The target is TsaE, a tRNA threonylcarbamoyladenosine biosynthesis protein from Flavobacteriales: MVIEYSLNDLDIIAQTILSVITHKVIIFNGDMGTGKTTLIKALVKQLGSKDDVSSPTFSLVNTYETSNWDIYHFDLYRLNSIEEAYDFGIEDYFISDNWLFIEWPEIIKELLPNDYHIISLETLGVEKRQLTLK

The starting binder is a nanobody: QVQLVESGGGLVQPGGSLRLSCAASGFTISGYLMNWYRQVPGQGLEWVTSISSDGTTLYADSVKGRFTVSRDNPKSTVSLQMNSLKPEDTGVYYCMALKPGAVGDRHWGQGTQVTVSS

Predicted structure:
Amino acid sequence: MVIEYSLNDLDIIAQTILSVITHKVIIFNGDMGTGKTTLIKALVKQLGSKDDVSSPTFSLVNTYETSNWDIYHFDLYRLNSIEEAYDFGIEDYFISDNWLFIEWPEIIKELLPNDYHIISLETLGVEKRQLTLK
Amino acid sequence: QVQLVESGGGLVQPGGSLRLSCAASGFTISGYLMNWYRQVPGQGLEWVTSISSDGTTLYADSVKGRFTVSRDNPKSTVSLQMNSLKPEDTGVYYCMALKPGAVGDRHWGQGTQVTVSS
């Protein structure tokens, strides 16, 4: 699925993503400033959480609550090795039946489950983005 | 009992037009994201368009400018106007309702066949 969107349309983009996906594990590709965290904020809202969403730069993971599930938001930008991922127990998150939104997933690529989605974001203009969902 | 029923499919020549309808019963669509998908035989489902509860629309690039989705919340119906039809638009068209914030609250129609052929 490929969609061009404006940053003003995040609610319907997030709703549409949730209508298409079949797995709760999603990795997010894109350069800094493409709007990965902004899109995650919209997804968290559409899943029914009222929690504030920000990049978990220092904590590596933020947890957002809904009535049915937790949402785990990872930012692995500062991770230097796969051993650091093991040290905070990332594998335990993968076996839970909860939502996982993962920014900067490259260092943990071999730890990903068999089934997950990939969202890739690209800047097309000041407020214009292209989303590819696999 | 919750139900979505699509209608308006048929055989049309390339360049022609069709209007699909999706009627809901057993619930109101006013709080739902309404979606159109299509399936080509032997392939997976392809997302075509979505319309939010407030009327905001999104279209797949392959149909943008040719298809128009609309909703009538009082009548619990969604329509898909399909213009400038191409053989690539051939497939079974499904309506789907998703309630934002309520996981698992999605409803599918049974589908209507659209065939674009000379």

The site centers on a target helix running through Ile12, Gln15, Thr16, Leu18, Ser19 and Val20. Beside it lie Met1 and Ile3 on a strand, and a patch around Lys45, Gln46, Leu47, Asn68 and Trp69. The binder meets the helix with all three CDR loops and framework residues Tyr37 and Trp47, while CDR3 extends to the patch. Numbering is sequential along each chain and follows no antibody scheme.

Every structure and verdict here comes from prediction, and no affinity has been measured. Each variant is built on the current lead, initially the starting binder, and compared with it.

Q: What happens with L33M in CDR1, T57L in CDR2 and L98A in CDR3?

A: The calculation disfavors this variant. Met33 spreads beyond target Gln15 to Ile12, Thr16 and Ser19, while Leu57 and Ala98 keep their predecessors' partners. Binder Asn35 and Gly101 gain hydrogen bonds, but Tyr37 loses its bonds to target Ser19 and Trp47 leaves target Val20. Those framework losses may outweigh the gains, though no one edit can be blamed.

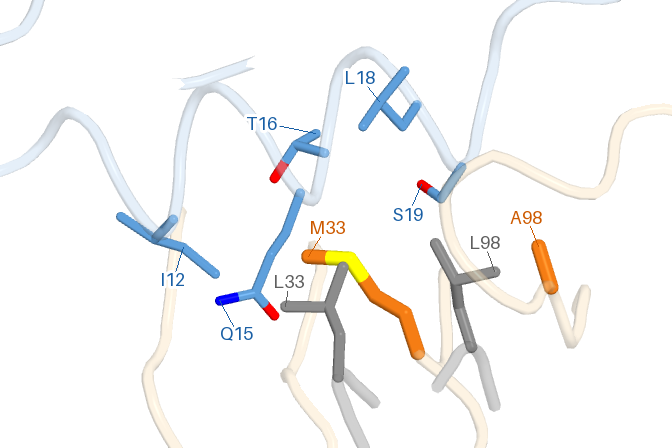
L33M and L98A near target Ile12, Gln15, Thr16 and Ser19, with old side chains gray, new ones orange and target residues blue. In every panel, a dashed line is a polar contact in that particular model; some don't hold up in repeat predictions, and the text doesn't count them.

Q: How do P100E and V103I, both in CDR3, fare?

A: The calculation is indifferent, and the lead stays. Glu100 rests against target Gln15 as proline did. The larger Ile103 adds target Leu18, Leu47 and Trp99 to its Trp69 contact, but binder Gly101 loses its backbone hydrogen bond to target Gln46. The extra hydrophobic contact and the lost bond may cancel.

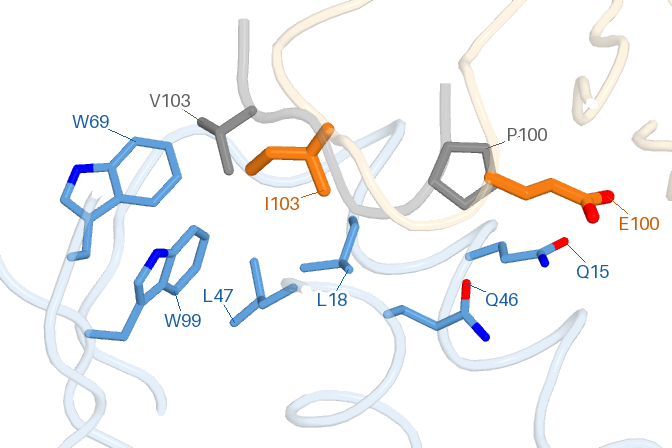
V103I and P100E with target Gln15, Leu18, Leu47, Trp69 and Trp99.

Q: What about L58N in CDR2 with G101A in CDR3?

A: The pair is strongly disfavored. No reliable complex is predicted, so only the old contacts can guide us. Leu58 covers target Ile12, Ile13 and Thr16, a largely nonpolar surface that an amide probably suits poorly. Gly101 bonds to target Gln46 through its backbone, which alanine could constrain. Either edit might be responsible.

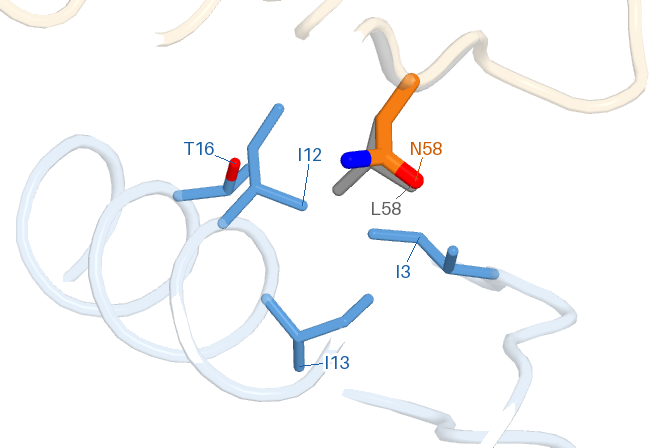
L58N, laid onto the earlier design's pose, beside target Ile3, Ile12, Ile13 and Thr16.

Q: Suppose CDR2 takes S50N, S52Y and T56L together?

A: This is heavily disfavored by the calculation, which finds no dependable placement for the binder. In the lead, Ser50 hydrogen-bonds to target Thr16, and Ser52 and Thr56 lie against target Ile12. Enlarging all three may crowd a loop that sits close to the helix.

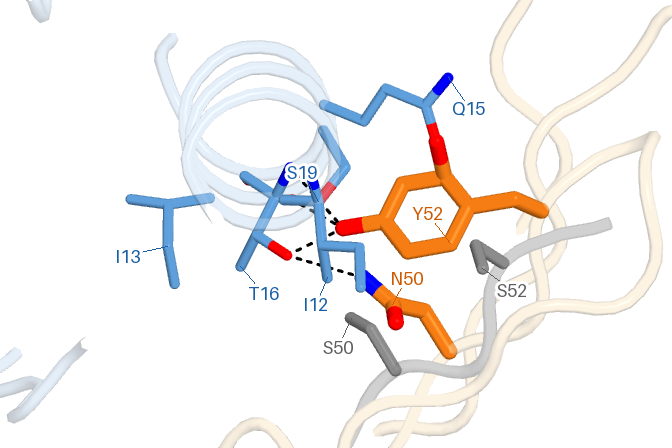
S52Y and S50N near target Ile12, Gln15 and Thr16.

Q: What does G104Q do in CDR3?

A: It is favored by the calculation and becomes the current lead. Glycine has no steady contact here, whereas glutamine just reaches target Asn68 and Trp69. Binder Val103 also gains target Leu18, although Arg106 gives up its hydrogen bond to the backbone of target Ser19. A long polar side chain plausibly suits this edge of the site, and replacing glycine may also steady the loop.

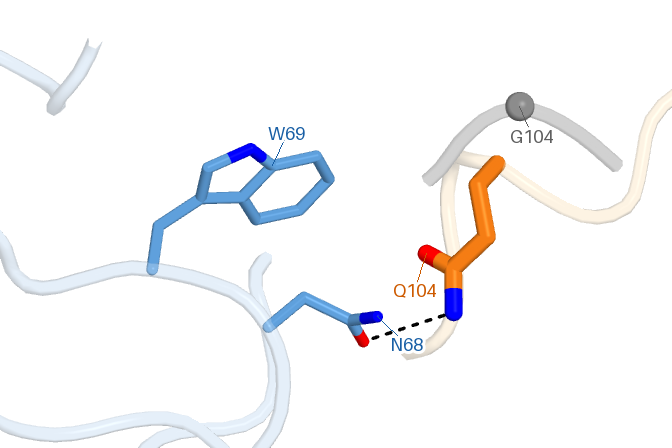
G104Q beside target Asn68 and Trp69.

Q: Where do L33Q in CDR1 and S52D in CDR2 leave us?

A: The variant comes out about level and is not kept. Gln33 preserves leucine's contacts with target Ile12 and Gln15 and adds a hydrogen bond to Thr16, while Asp52 stays against Ile12. Among other shifts, binder Tyr37 loses its bond to the backbone of target Ser19, and binder Asp61 nears the like-charged target Glu4. These costs may offset the new bond.

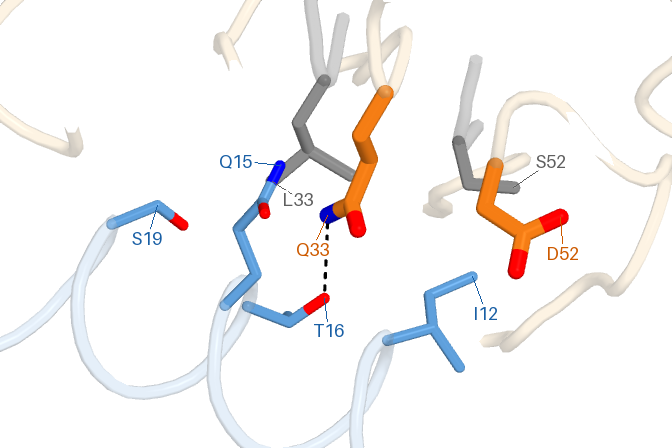
L33Q and S52D with target Ile12, Gln15 and Thr16.

Q: How does the binder respond to L58K in CDR2 and A102F in CDR3?

A: The calculation disfavors them by a wide margin and yields no trustworthy complex. Lysine would bring a charge to target Ile12 and Ile13, where burying it is probably costly. Ala102 only grazes target Gln46, and the effect of a ring there cannot be separated from that of the lysine.

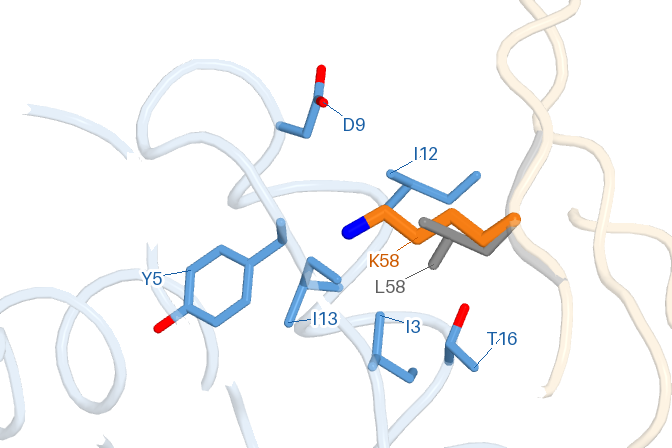
L58K, laid onto the earlier design's pose, near target Ile3, Asp9, Ile12 and Ile13.

Q: And L33F in CDR1, combined with S50T and L58T in CDR2?

A: This combination is strongly disfavored. Phe33 keeps target Gln15 but loses Ile12. Thr50 touches target Ile12 and lacks serine's hydrogen bond to Thr16, while the shorter Thr58 lets go of Ile13 and Thr16. Binder Asn35 and Arg106 gain bonds to target Ser19, apparently too little to repay the thinner coverage of the helix.

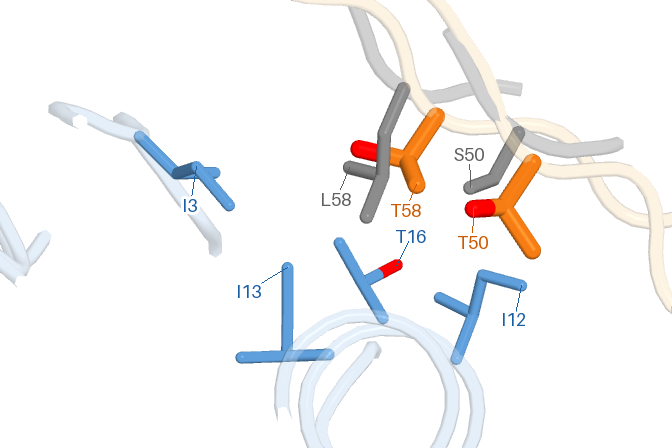
L58T and S50T with target Ile3, Ile12, Ile13 and Thr16.

Q: What is the effect of L33D alone?

A: The calculation disfavors it sharply. Aspartate retains target Gln15 but no longer reaches Ile12, and binder Pro100 slips off Gln15. Binder Asn35 gains a hydrogen bond to that glutamine. Since the variant carrying neutral Gln33 held level, the likely trouble is a short, charged side chain in a partly buried spot, more than polarity itself.

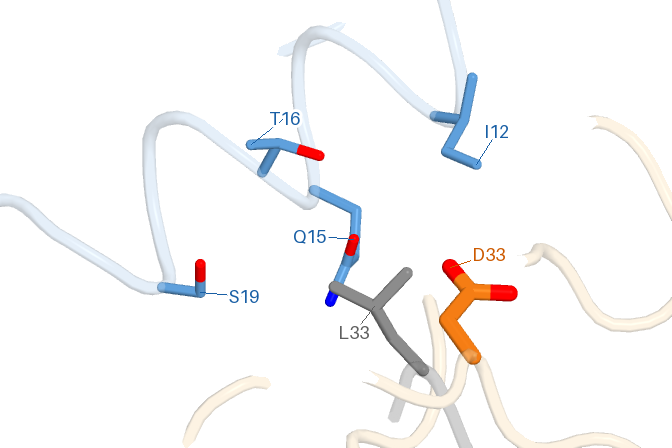
L33D near target Ile12, Gln15, Thr16 and Ser19.

Q: What follows from N35K, at the end of CDR1?

A: It is heavily disfavored, and the binder cannot be placed with confidence. Asn35 only brushes target Ser19, but it lies near binder Tyr37, which hydrogen-bonds to that serine. A long, charged lysine probably finds neither room nor a partner here. Even a residue with little contact can be hard to replace.

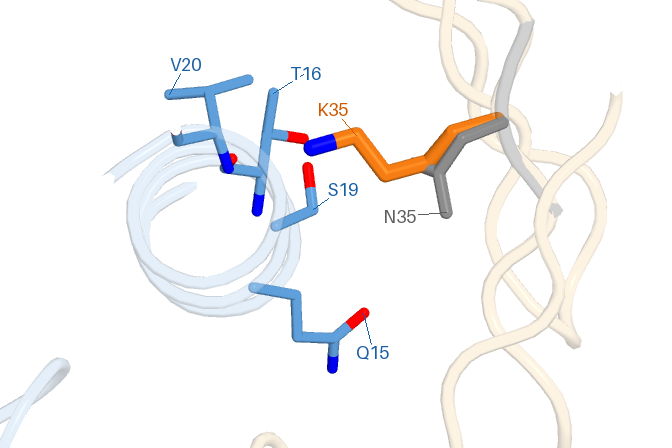
N35K, laid onto the earlier design's pose, facing target Gln15, Thr16, Ser19 and Val20.

Q: How does L33V compare with the lead?

A: Valine is disfavored by the calculation, though less severely than aspartate. It too keeps target Gln15 and loses Ile12. Binder Ser52 also leaves target Ile12 and Pro100 leaves Gln15, while Arg106 regains its bond to the backbone of target Ser19. Being hydrophobic seems insufficient here, and leucine's length and shape probably matter too.

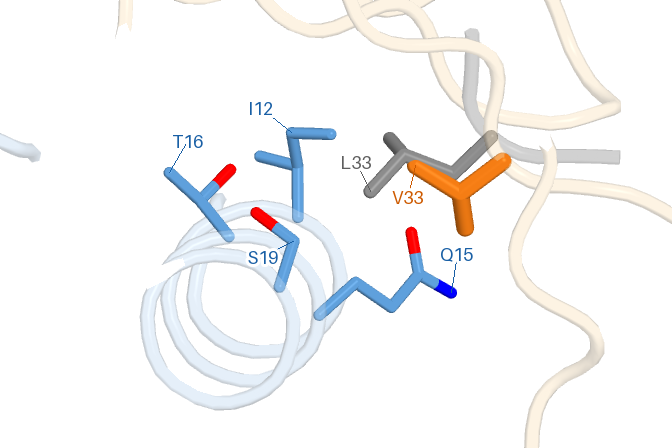
L33V beside target Ile12, Gln15, Thr16 and Ser19.

Q: What does the calculation make of S50V in CDR2?

A: It disfavors the edit strongly. Valine touches target Ile12 but has no hydroxyl to bond with Thr16. Binder Leu58 also loses target Thr16, Leu33 loses Ile12 and Met96 loses Ser19, while binder Asp61 gains a backbone bond to target Val2 and approaches Glu4. Thr50 has a hydroxyl yet also lacked the Thr16 bond, so serine's small size probably counts as well.

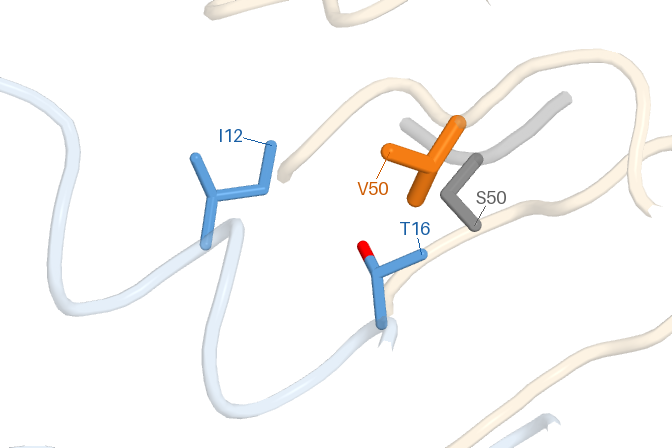
S50V with target Ile12 and Thr16.

Q: What comes of T56S in CDR2 with P100Q in CDR3?

A: The pair is favored by the calculation and is carried forward in the current lead. Ser56 still meets target Ile12, and Gln100 still meets target Gln15. The visible gain is indirect, as binder Leu98 now reaches target Leu18. Removing proline might let CDR3 settle differently, but the contacts explain little, and neither edit is tested alone.

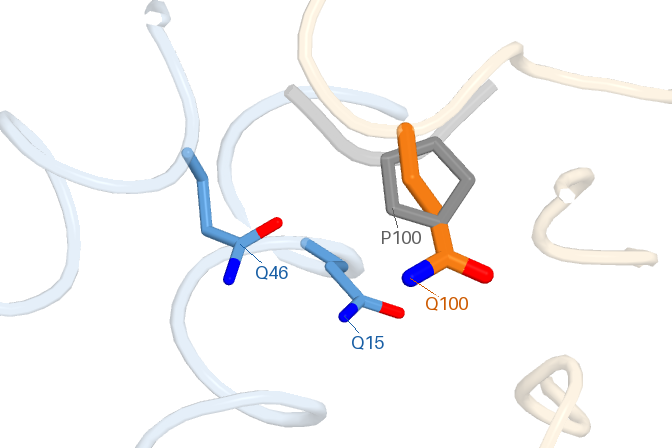
P100Q near target Gln15 and Gln46.

Q: What if L33Y, L58F and L98S arrive together, one in each CDR?

A: They are strongly disfavored, with no credible complex predicted. In the current lead, Leu33 touches target Gln15, Leu58 nestles among target Ile3, Ile12, Ile13 and Thr16, and Leu98 covers target Leu18 and Ser19. Rigid rings may fit the first two spots poorly, and serine would remove nonpolar surface from the third.

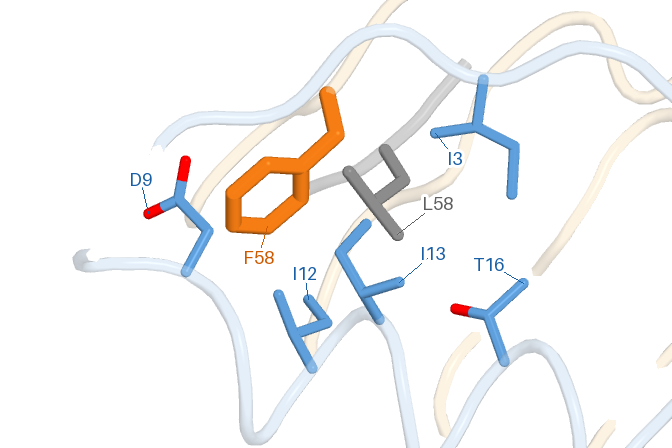
L58F among target Ile3, Ile12, Ile13 and Thr16.

Q: How do L33F in CDR1 and G101N in CDR3 fare as a pair?

A: The calculation disfavors them. This time Phe33 spans target Ile12, Gln15 and Thr16, but Asn101 only skims target Lys45 through Gly48 and lacks the backbone bond to Gln46. Binder Ser52, Leu98 and Gln100 each lose a contact with the central helix. Broader reach at position 33 may come at its neighbors' expense, though the blame cannot be divided.

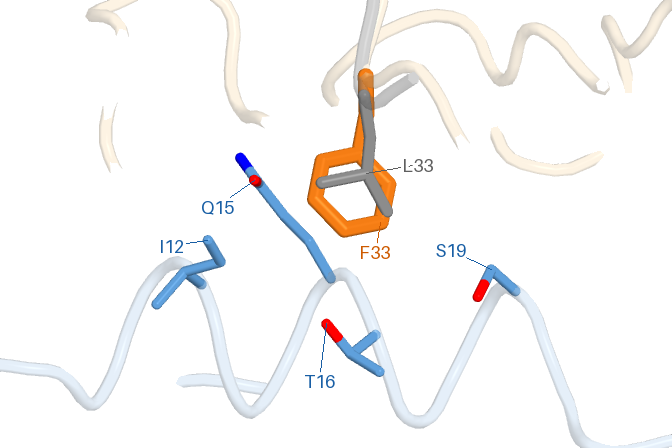
L33F against target Ile12, Gln15, Thr16 and Ser19.

Q: What does A102N do by itself in CDR3?

A: The calculation shows no real preference, so the lead is unchanged. Asparagine, like alanine, makes only glancing contact with target Gln46, and nothing else shifts. The position probably faces mostly solvent, where a small polar group costs little and gains little.

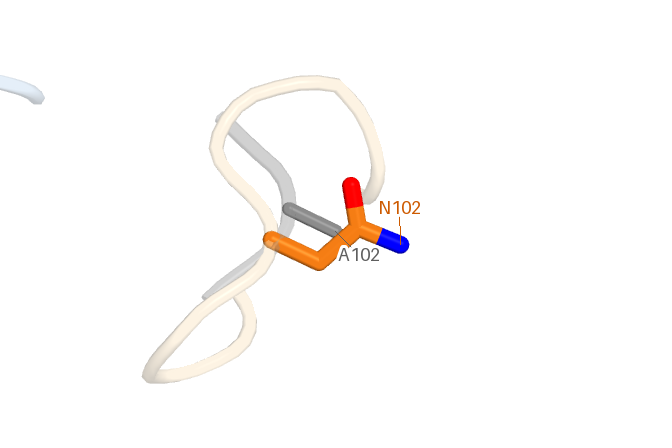
A102N, with no target residue close enough to be drawn.

Q: And if A102N is joined by D54T in CDR2 and G101Y in CDR3?

A: This variant is favored by the calculation, and all three edits enter the current lead. Tyr101 keeps the backbone hydrogen bond to target Gln46 and lays its side chain against Lys45 and Gln46, whose long carbon chains can support a ring. Asn102 grazes target Gln46 and Asn68, and position 54 has no steady contact before or after. Binder Gln100 loses target Gln15, and Val103 loses Leu18. Tyrosine is a plausible source of the gain, but it is not isolated, and removing the charge at position 54 could contribute.

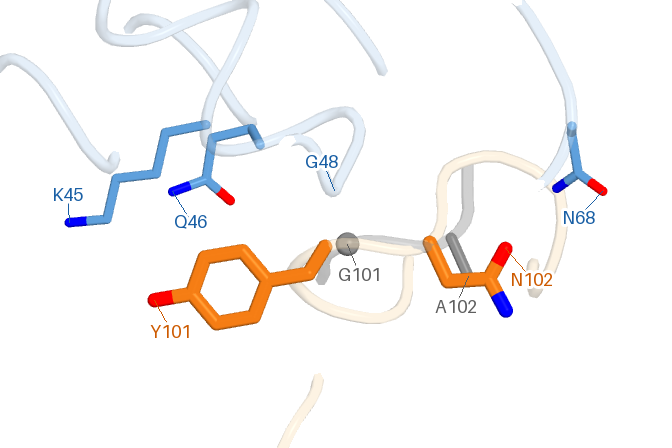
G101Y and A102N with target Lys45, Gln46, Gly48 and Asn68.

Q: What happens with N35Y in CDR1, S50Y in CDR2 and Y101W in CDR3?

A: The calculation disfavors the set heavily and settles on no reliable arrangement. Tyrosines replace small residues facing target Ser19 and Thr16, at positions where single edits were already costly, so crowding is a reasonable guess. That leaves it open whether tryptophan could take over the contacts with target Lys45 and Gln46.

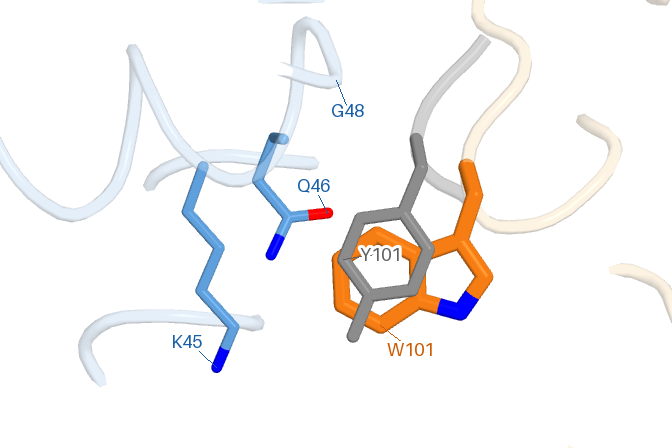
Y101W beside target Lys45, Gln46 and Gly48.

The best design overall carries D54T, T56S, P100Q, G101Y, A102N and G104Q: QVQLVESGGGLVQPGGSLRLSCAASGFTISGYLMNWYRQVPGQGLEWVTSISSTGSTLYADSVKGRFTVSRDNPKSTVSLQMNSLKPEDTGVYYCMALKQYNVQDRHWGQGTQVTVSS

The calculation favors it far above the start and models its interface with confidence. In that model, binder Gln104 hydrogen-bonds to target Asn68 and rests against Trp69.

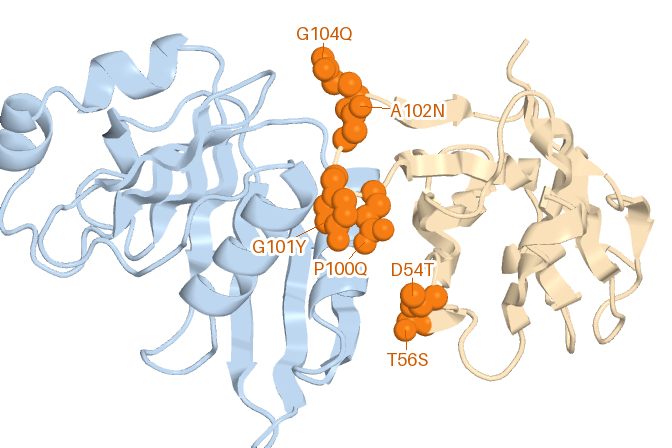
The whole final complex, with the target pale blue, the binder pale orange and side chains that differ from the start as orange spheres.

So what does this target want from a binder? Along the central helix, the predictions favor keeping a close fit. That means leucine at binder position 33 for target Ile12 and Gln15, a small Ser50 to hydrogen-bond with Thr16, and a compact, neutral Asn35 near Ser19. They also favor Leu58 over the target's isoleucines, although its replacements always came with other edits. Binder Tyr37, Trp47, Met96 and Arg106, never edited, carry further contacts with the helix, and Leu98 covers target Leu18 and Ser19.

The room for predicted gains lies mainly in CDR3. Glutamine at 104, reaching target Asn68 and Trp69, is favored on its own. Tyrosine at 101, with the backbone bond to target Gln46 intact, is favored as part of a combination, as are Ser56 and Gln100. The predictions argue against short or charged residues at 33, lysine at 35, bulkier residues at 50, and new contacts that cost the existing hydrogen bonds to target Thr16, Ser19 or Gln46.